# Designing a minibinder against a Sulfurimonas DUF3828 protein

The target is a DUF3828 domain-containing protein from Sulfurimonas, possibly just one domain of it.

Target sequence: MTKYFIFYIFFSLTIFASEVDNKPFRELVVSYNHGVLLAAKKKKFDHLQEYLTQEIYFKTWIWLESYQDNYLFMDALLLGIKFGEFNQDGITATLDTHEKWKYRYIDIFRKKVSSEPVKTDYDMRYFFIQLEDGTWKINHIKIIKEVNTPIEDK

Starting sequence of the 93-residue minibinder: SLVIKGYPLGNKLVSVVNLVLRKVKKEELAKKLKEEFSKYADEVDIEARPNIIFVELKGPDKIKNMKFKLKVINDDGDEDEIVLSLKEDEDSK

A model of the two together, with the target as the first chain:
Amino acid sequence: MTKYFIFYIFFSLTIFASEVDNKPFRELVVSYNHGVLLAAKKKKFDHLQEYLTQEIYFKTWIWLESYQDNYLFMDALLLGIKFGEFNQDGITATLDTHEKWKYRYIDIFRKKVSSEPVKTDYDMRYFFIQLEDGTWKINHIKIIKEVNTPIEDK
Amino acid sequence: SLVIKGYPLGNKLVSVVNLVLRKVKKEELAKKLKEEFSKYADEVDIEARPNIIFVELKGPDKIKNMKFKLKVINDDGDEDEIVLSLKEDEDSK
């Protein structure tokens, strides 16, 4: 009795895993961060409503006002952003980032630097919600990890 | 001393503690804030973000215009005392 081994040629259907297009969410994160920097510089906040739900928009506004209340100007720069895990479940989504920022703060009255520049590395999770009109907005931002490194003036 | 403004949002009072000019560990201060405000508010929610702490209080009538003294360990490892005054925003009208 001869046994037959049947070799199945590995049929590589190129199964493209349906790539979840998260480009709109990446763009929303970038636009939000640019909008925050613009709002801090120009004290114009209305455009942030485009990216943020009402509650987080209001919290963002009081956050930025707190610098003015302390006579400070936030001089910040986004050095880089890398996008990580994205998940979507119906009308909610999350997007993880690794972000590198540089901050210094300027005393408005003395017009001089009031703090040493700091580099900050973040692991962040952005939470999104889809509104009834189909628009996606940021609903919550969570800092997973934060590492601050002073920048020497040499 | 640190003076923070309280902003009404629905049935809550929302405030921000700005830490830019403070030598405090954010996580330790957030813990102390939750402990202290929980003595007076029905609900306390603390959310840490870069250089700030959001404080959300429900039932704030007991704590309006109050002063709090908090002992924290600063970034140099020394014990500091922070005096906080929670005031309702005078410009909210």

The target's site has a helical part, where hydrophobic F58, W61, I62 and W63 lie among E55, K59, S66, Y67, D69 and N70. Its strands contribute further residues, including L72, Y105, D107, Y122, I143 and E146.

Nothing here is measured in a lab: all structures and outcomes are computed predictions. Each round makes substitutions in the parent sequence, meaning the best binder design so far, and is judged against it.

## Round 1

What happens when L9R, V16T and E56R alter three binder strands together?

The design ranks far lower and is dropped. In the parent sequence, L9 touches target E55 and F58, V16 rests against target I62, W63 and S66, and E56 forms a salt bridge with target K59. The variant cannot be placed reliably, so its contacts are unknown. Lost hydrophobic packing and added positive charge near target K59 are both plausible causes.

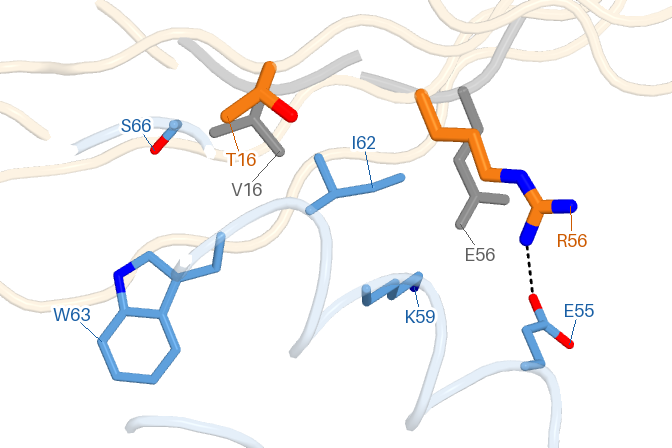
V16T and E56R near target E55, K59, I62, W63 and S66, with old side chains gray, new ones orange and target residues blue. Dashes in these pictures mark polar contacts in a single prediction; only those that persist from model to model count as bonds in the text.

## Round 2

How does the loop substitution E88I fare?

It is predicted to be tolerated, with no real gain, so the parent sequence stays. Neither glutamate nor isoleucine keeps a contact with the target here, which probably explains the indifference.

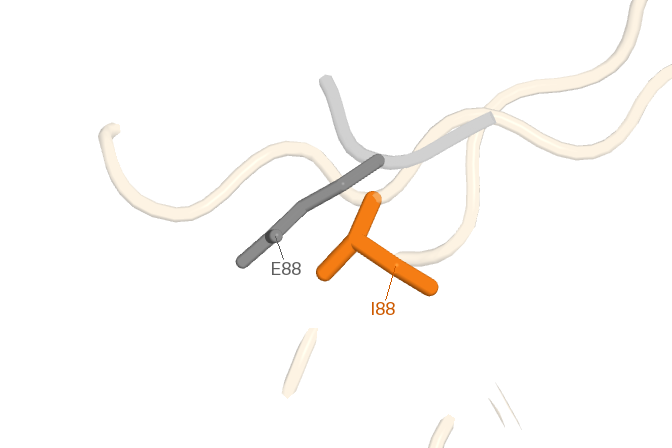
E88I, with no target residue close enough to draw.

## Round 3

What follows from L21K, P50R and S92M, all in loops?

The design ranks higher and becomes the parent sequence. Like the leucine before it, K21 lies against target L72, but it adds a salt bridge to target D107 and a hydrogen bond to the target's N70 backbone. R50 keeps proline's contacts with target Y122 and I143 and also reaches W63. M92 meets target F58, whereas serine had no lasting partner, and binder N51 gains packing against target Y105.

Lysine and arginine can pack with their long stems while leaving a charged tip free, which may suit this mixed surface. No single substitution can take the credit.

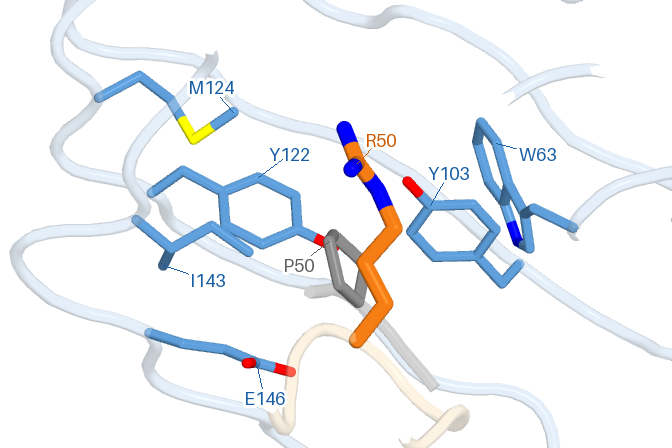
P50R among target W63, Y103, Y122, M124, I143 and E146.

## Round 4

Where does the design rank with K26R in the helix and I52D and E56M in the fourth strand?

It ranks lower and is not kept. R26 loses lysine's salt bridge to target E146, and M56 touches target K59 without glutamate's charge pairing. D52 hydrogen-bonds to target W63 where isoleucine packed against it, perhaps a poor trade beside a large aromatic ring. Binder R49 and R50 also lose their respective contacts with target I143 and W63. Any of these losses could contribute.

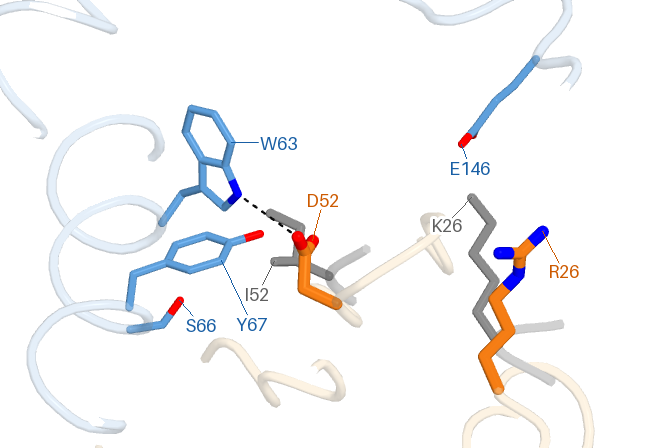
I52D and K26R with target W63, S66, Y67 and E146.

## Round 5

What does L2I do in the first strand?

The ranking is essentially unchanged, and the parent sequence stands. The two side chains are similarly hydrophobic, and neither engages the target consistently.

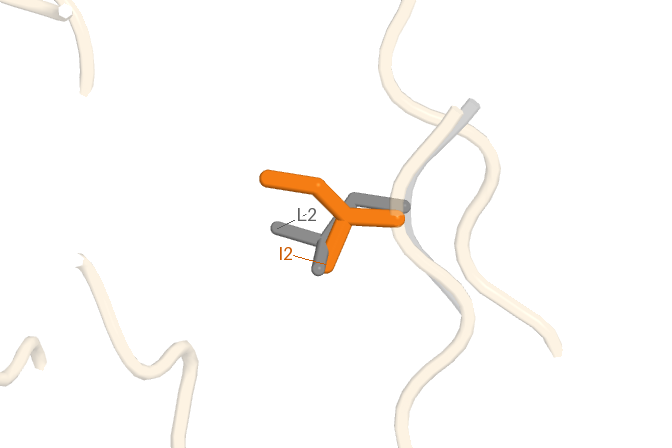
L2I, with no target residue within drawing range.

## Round 6

What is expected of Y7G and E56Q in the strands, combined with R50V in a loop?

They are expected to hurt badly and are discarded. Glycine gives up tyrosine's packing against target W61 and I62. V50 retains target Y122 but loses W63 and I143. Q56 hydrogen-bonds to target E55 in place of the salt bridge to K59, which now pairs with binder E47. Shrinking two large contact residues probably costs too much packing, though the effects cannot be separated.

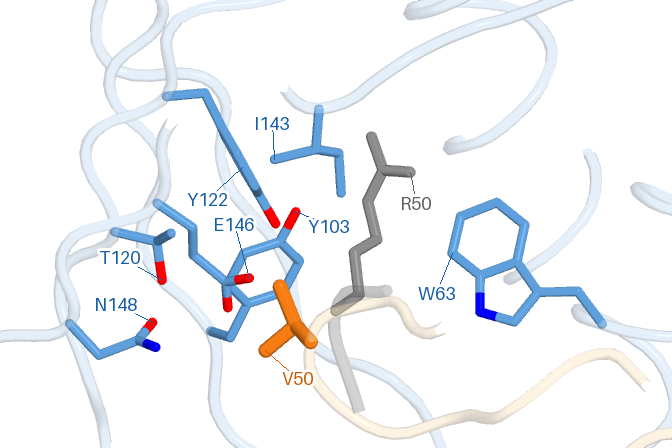
R50V with target residues including W63, Y122, I143 and E146.

## Round 7

How does Y7L, alone in the first strand, compare with the parent sequence?

It is predicted to bind more weakly, so tyrosine stays. Leucine still touches target I62 but contacts F58 instead of W61. Elsewhere, binder K5 stops packing against target D69, and binder R50 moves from target W63 toward V118 and N148. Hydrophobicity alone seems insufficient at position 7, where the reach of a broad ring may matter.

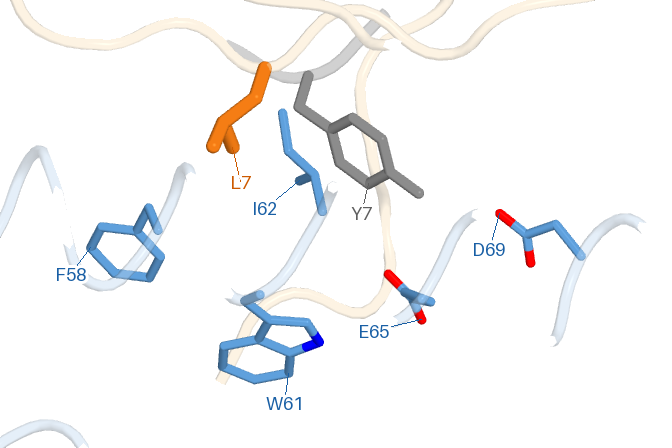
Y7L beside target F58, W61, I62, E65 and D69.

## Round 8

What is the effect of K93A at the binder's C-terminus?

The design ranks about level and is not adopted. Lysine only grazes target W61, so there is presumably little to lose when alanine makes no lasting contact. Binder F54 also loses contact with target W63, without an evident penalty.

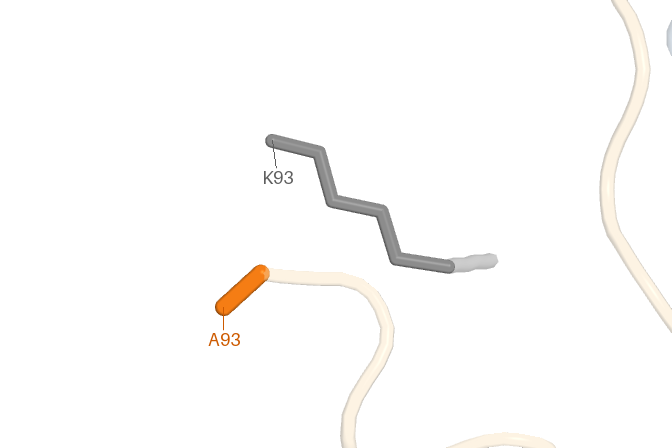
K93A, with the old binder laid onto the new pose and no target residue near enough to draw.

## Round 9

What comes of D89P in the C-terminal loop?

It is predicted to be advantageous and joins the parent sequence. The contacts do not explain this: neither residue steadily touches the target, and binder K26 even loses its salt bridge to target E146. Proline might stiffen the tail, or removing a negative charge might help.

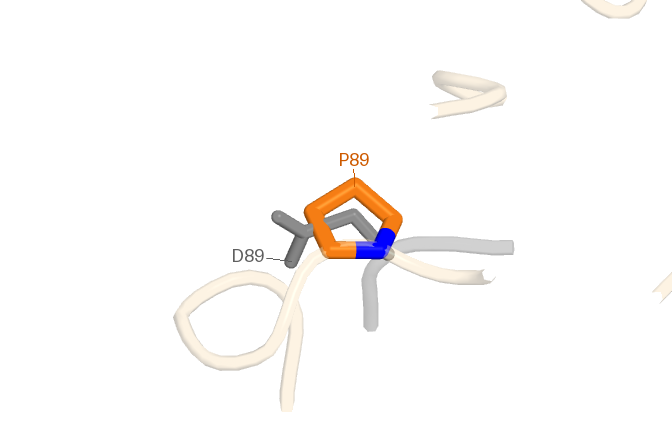
D89P, with no target residue close enough to show.

## Round 10

How do the strand substitutions K5V and N18L fare alongside K21Y in a loop?

They are predicted to be severely damaging and are left behind. In the parent sequence, K5 and K21 form salt bridges with target D69 and D107 respectively, while N18 hydrogen-bonds to target S66. The variant has no dependable modelled position, but its new side chains could not supply those three bonds. This suggests that polar pairing helps to locate the binder.

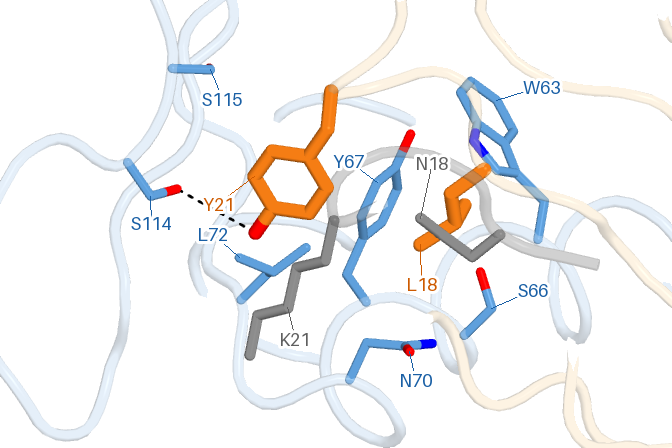
N18L and K21Y with target residues including S66, Y67, N70 and L72.

## Round 11

What happens with K21R in a loop, K26H in the helix and E56A in the fourth strand?

The design ranks lower, leaving the parent sequence in place. R21 preserves lysine's contacts and adds a hydrogen bond to the backbone of target Y71. Position 26 has no stable contact before or after. A56 loses the salt bridge to target K59, making it the likeliest cause, although it is not tested alone.

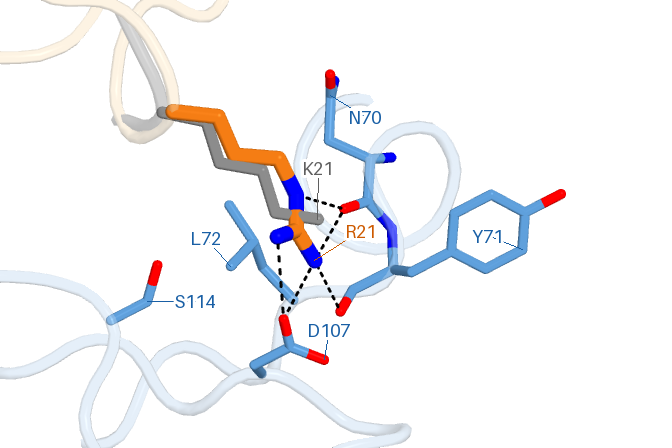
K21R near target N70, Y71, L72, D107 and S114.

## Round 12

What does V16Y do in the second strand?

Binding is predicted to be much weaker, and valine is retained. Tyrosine keeps valine's contacts with target I62 and S66 and adds a hydrogen bond to D69, while binder N51 loses one to target Y67. These contacts hardly account for so large a drop. One possibility is that the bulky ring disturbs the strand's fit against the target helix.

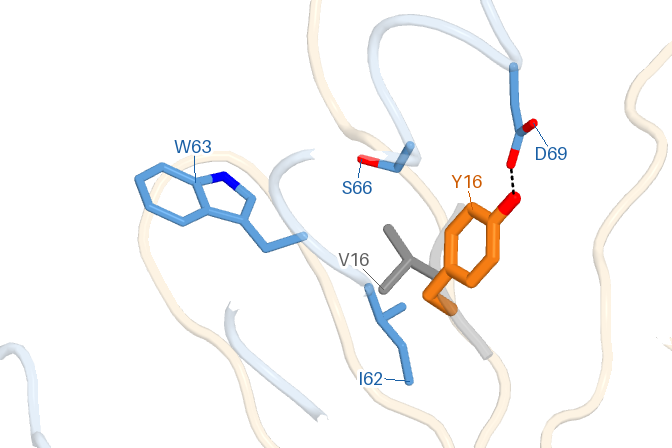
V16Y beside target I62, W63, S66 and D69.

## Round 13

Where do Y7V and V14S in the strands, together with R50A in a loop, leave the design?

It ranks lower and is set aside. V7 loses target W61 and I62, and S14 touches target F58 instead of I62. A50 keeps a backbone hydrogen bond to target E146 but gives up W63 and Y122. The binder shifts, breaking the salt bridge between its K5 and target D69. The smaller side chains probably cover the hydrophobic surface less well.

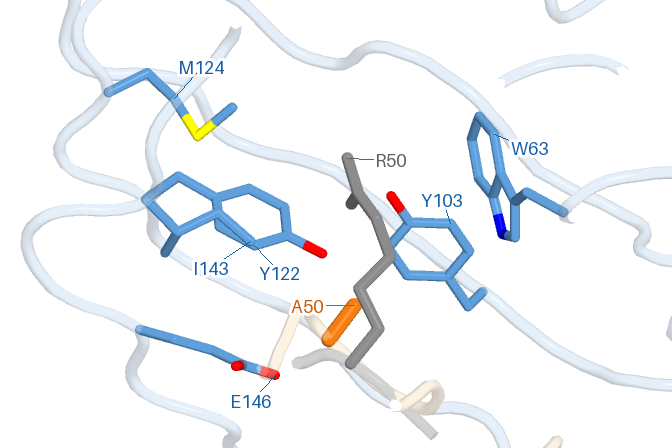
R50A among target W63, Y103, Y122, M124, I143 and E146.

## Round 14

What is expected of F54I in the fourth strand?

It is expected to hurt, so phenylalanine remains. F54 lies against target K59 and W63, whereas isoleucine holds no contact, presumably because it is too short. A new contact between binder R50 and target Y103 apparently does not compensate.

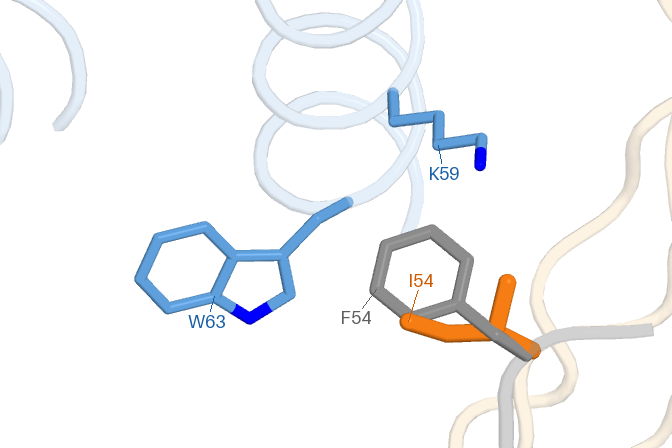
F54I with target K59 and W63.

## Round 15

How does the design respond to K5I, R49Y and E56R, each in a different strand?

It ranks far lower, and the parent sequence is kept. I5 loses the salt bridge to target D69. Y49 contacts target K59, whereas arginine touched I143, and R56 pairs with target E55 instead of K59. The binder settles differently, with its L9 and K12 both losing target E55. The altered charge pattern may favor a poorer placement.

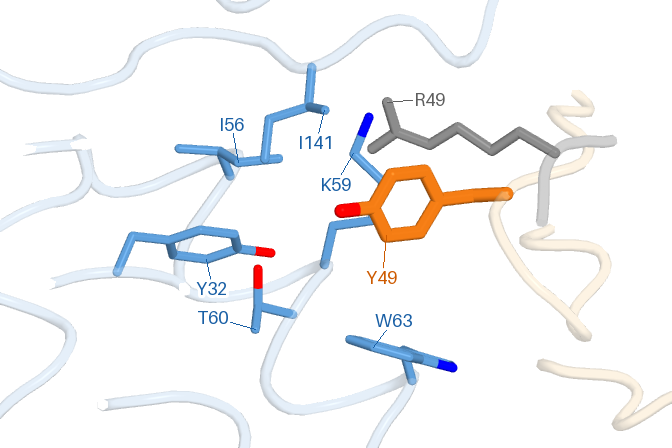
R49Y near target residues including K59, W63 and I141, with the old binder laid onto the new pose.

## The resulting design

The best design is the one from round 9. It carries L21K, P50R, D89P and S92M, ranks far higher than the start, and has a confidently predicted interface.

Final sequence: SLVIKGYPLGNKLVSVVNLVKRKVKKEELAKKLKEEFSKYADEVDIEARRNIIFVELKGPDKIKNMKFKLKVINDDGDEDEIVLSLKEPEDMK

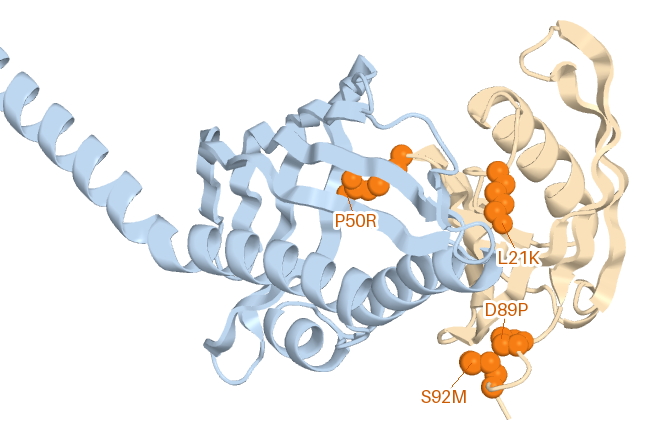
The final complex, with the target pale blue, the binder pale orange and side chains that differ from the start as orange spheres.

## What this target wants from a binder

The predictions favor strands that cover the target's helical patch of F58, W61, I62 and W63 with hydrophobic side chains of suitable size. Single substitutions support aromatic rings at binder positions 7 and 54 and a compact residue such as valine at 16. Binder L9, V14 and I52 complete this face.

Around it, the predictions favor complementary polar groups: binder K5 with target D69, K21 with target D107, E56 with target K59, and N18 with target S66. A long arginine at binder position 50 spans target W63 and Y122. These preferences are less certain because they come from combined substitutions. Proline is also favored at binder position 89, despite having no steady contact.

The changes to avoid, on these predictions, are replacing the interface aromatics with smaller side chains, putting a bulky ring at position 16, and removing or reversing the paired charges.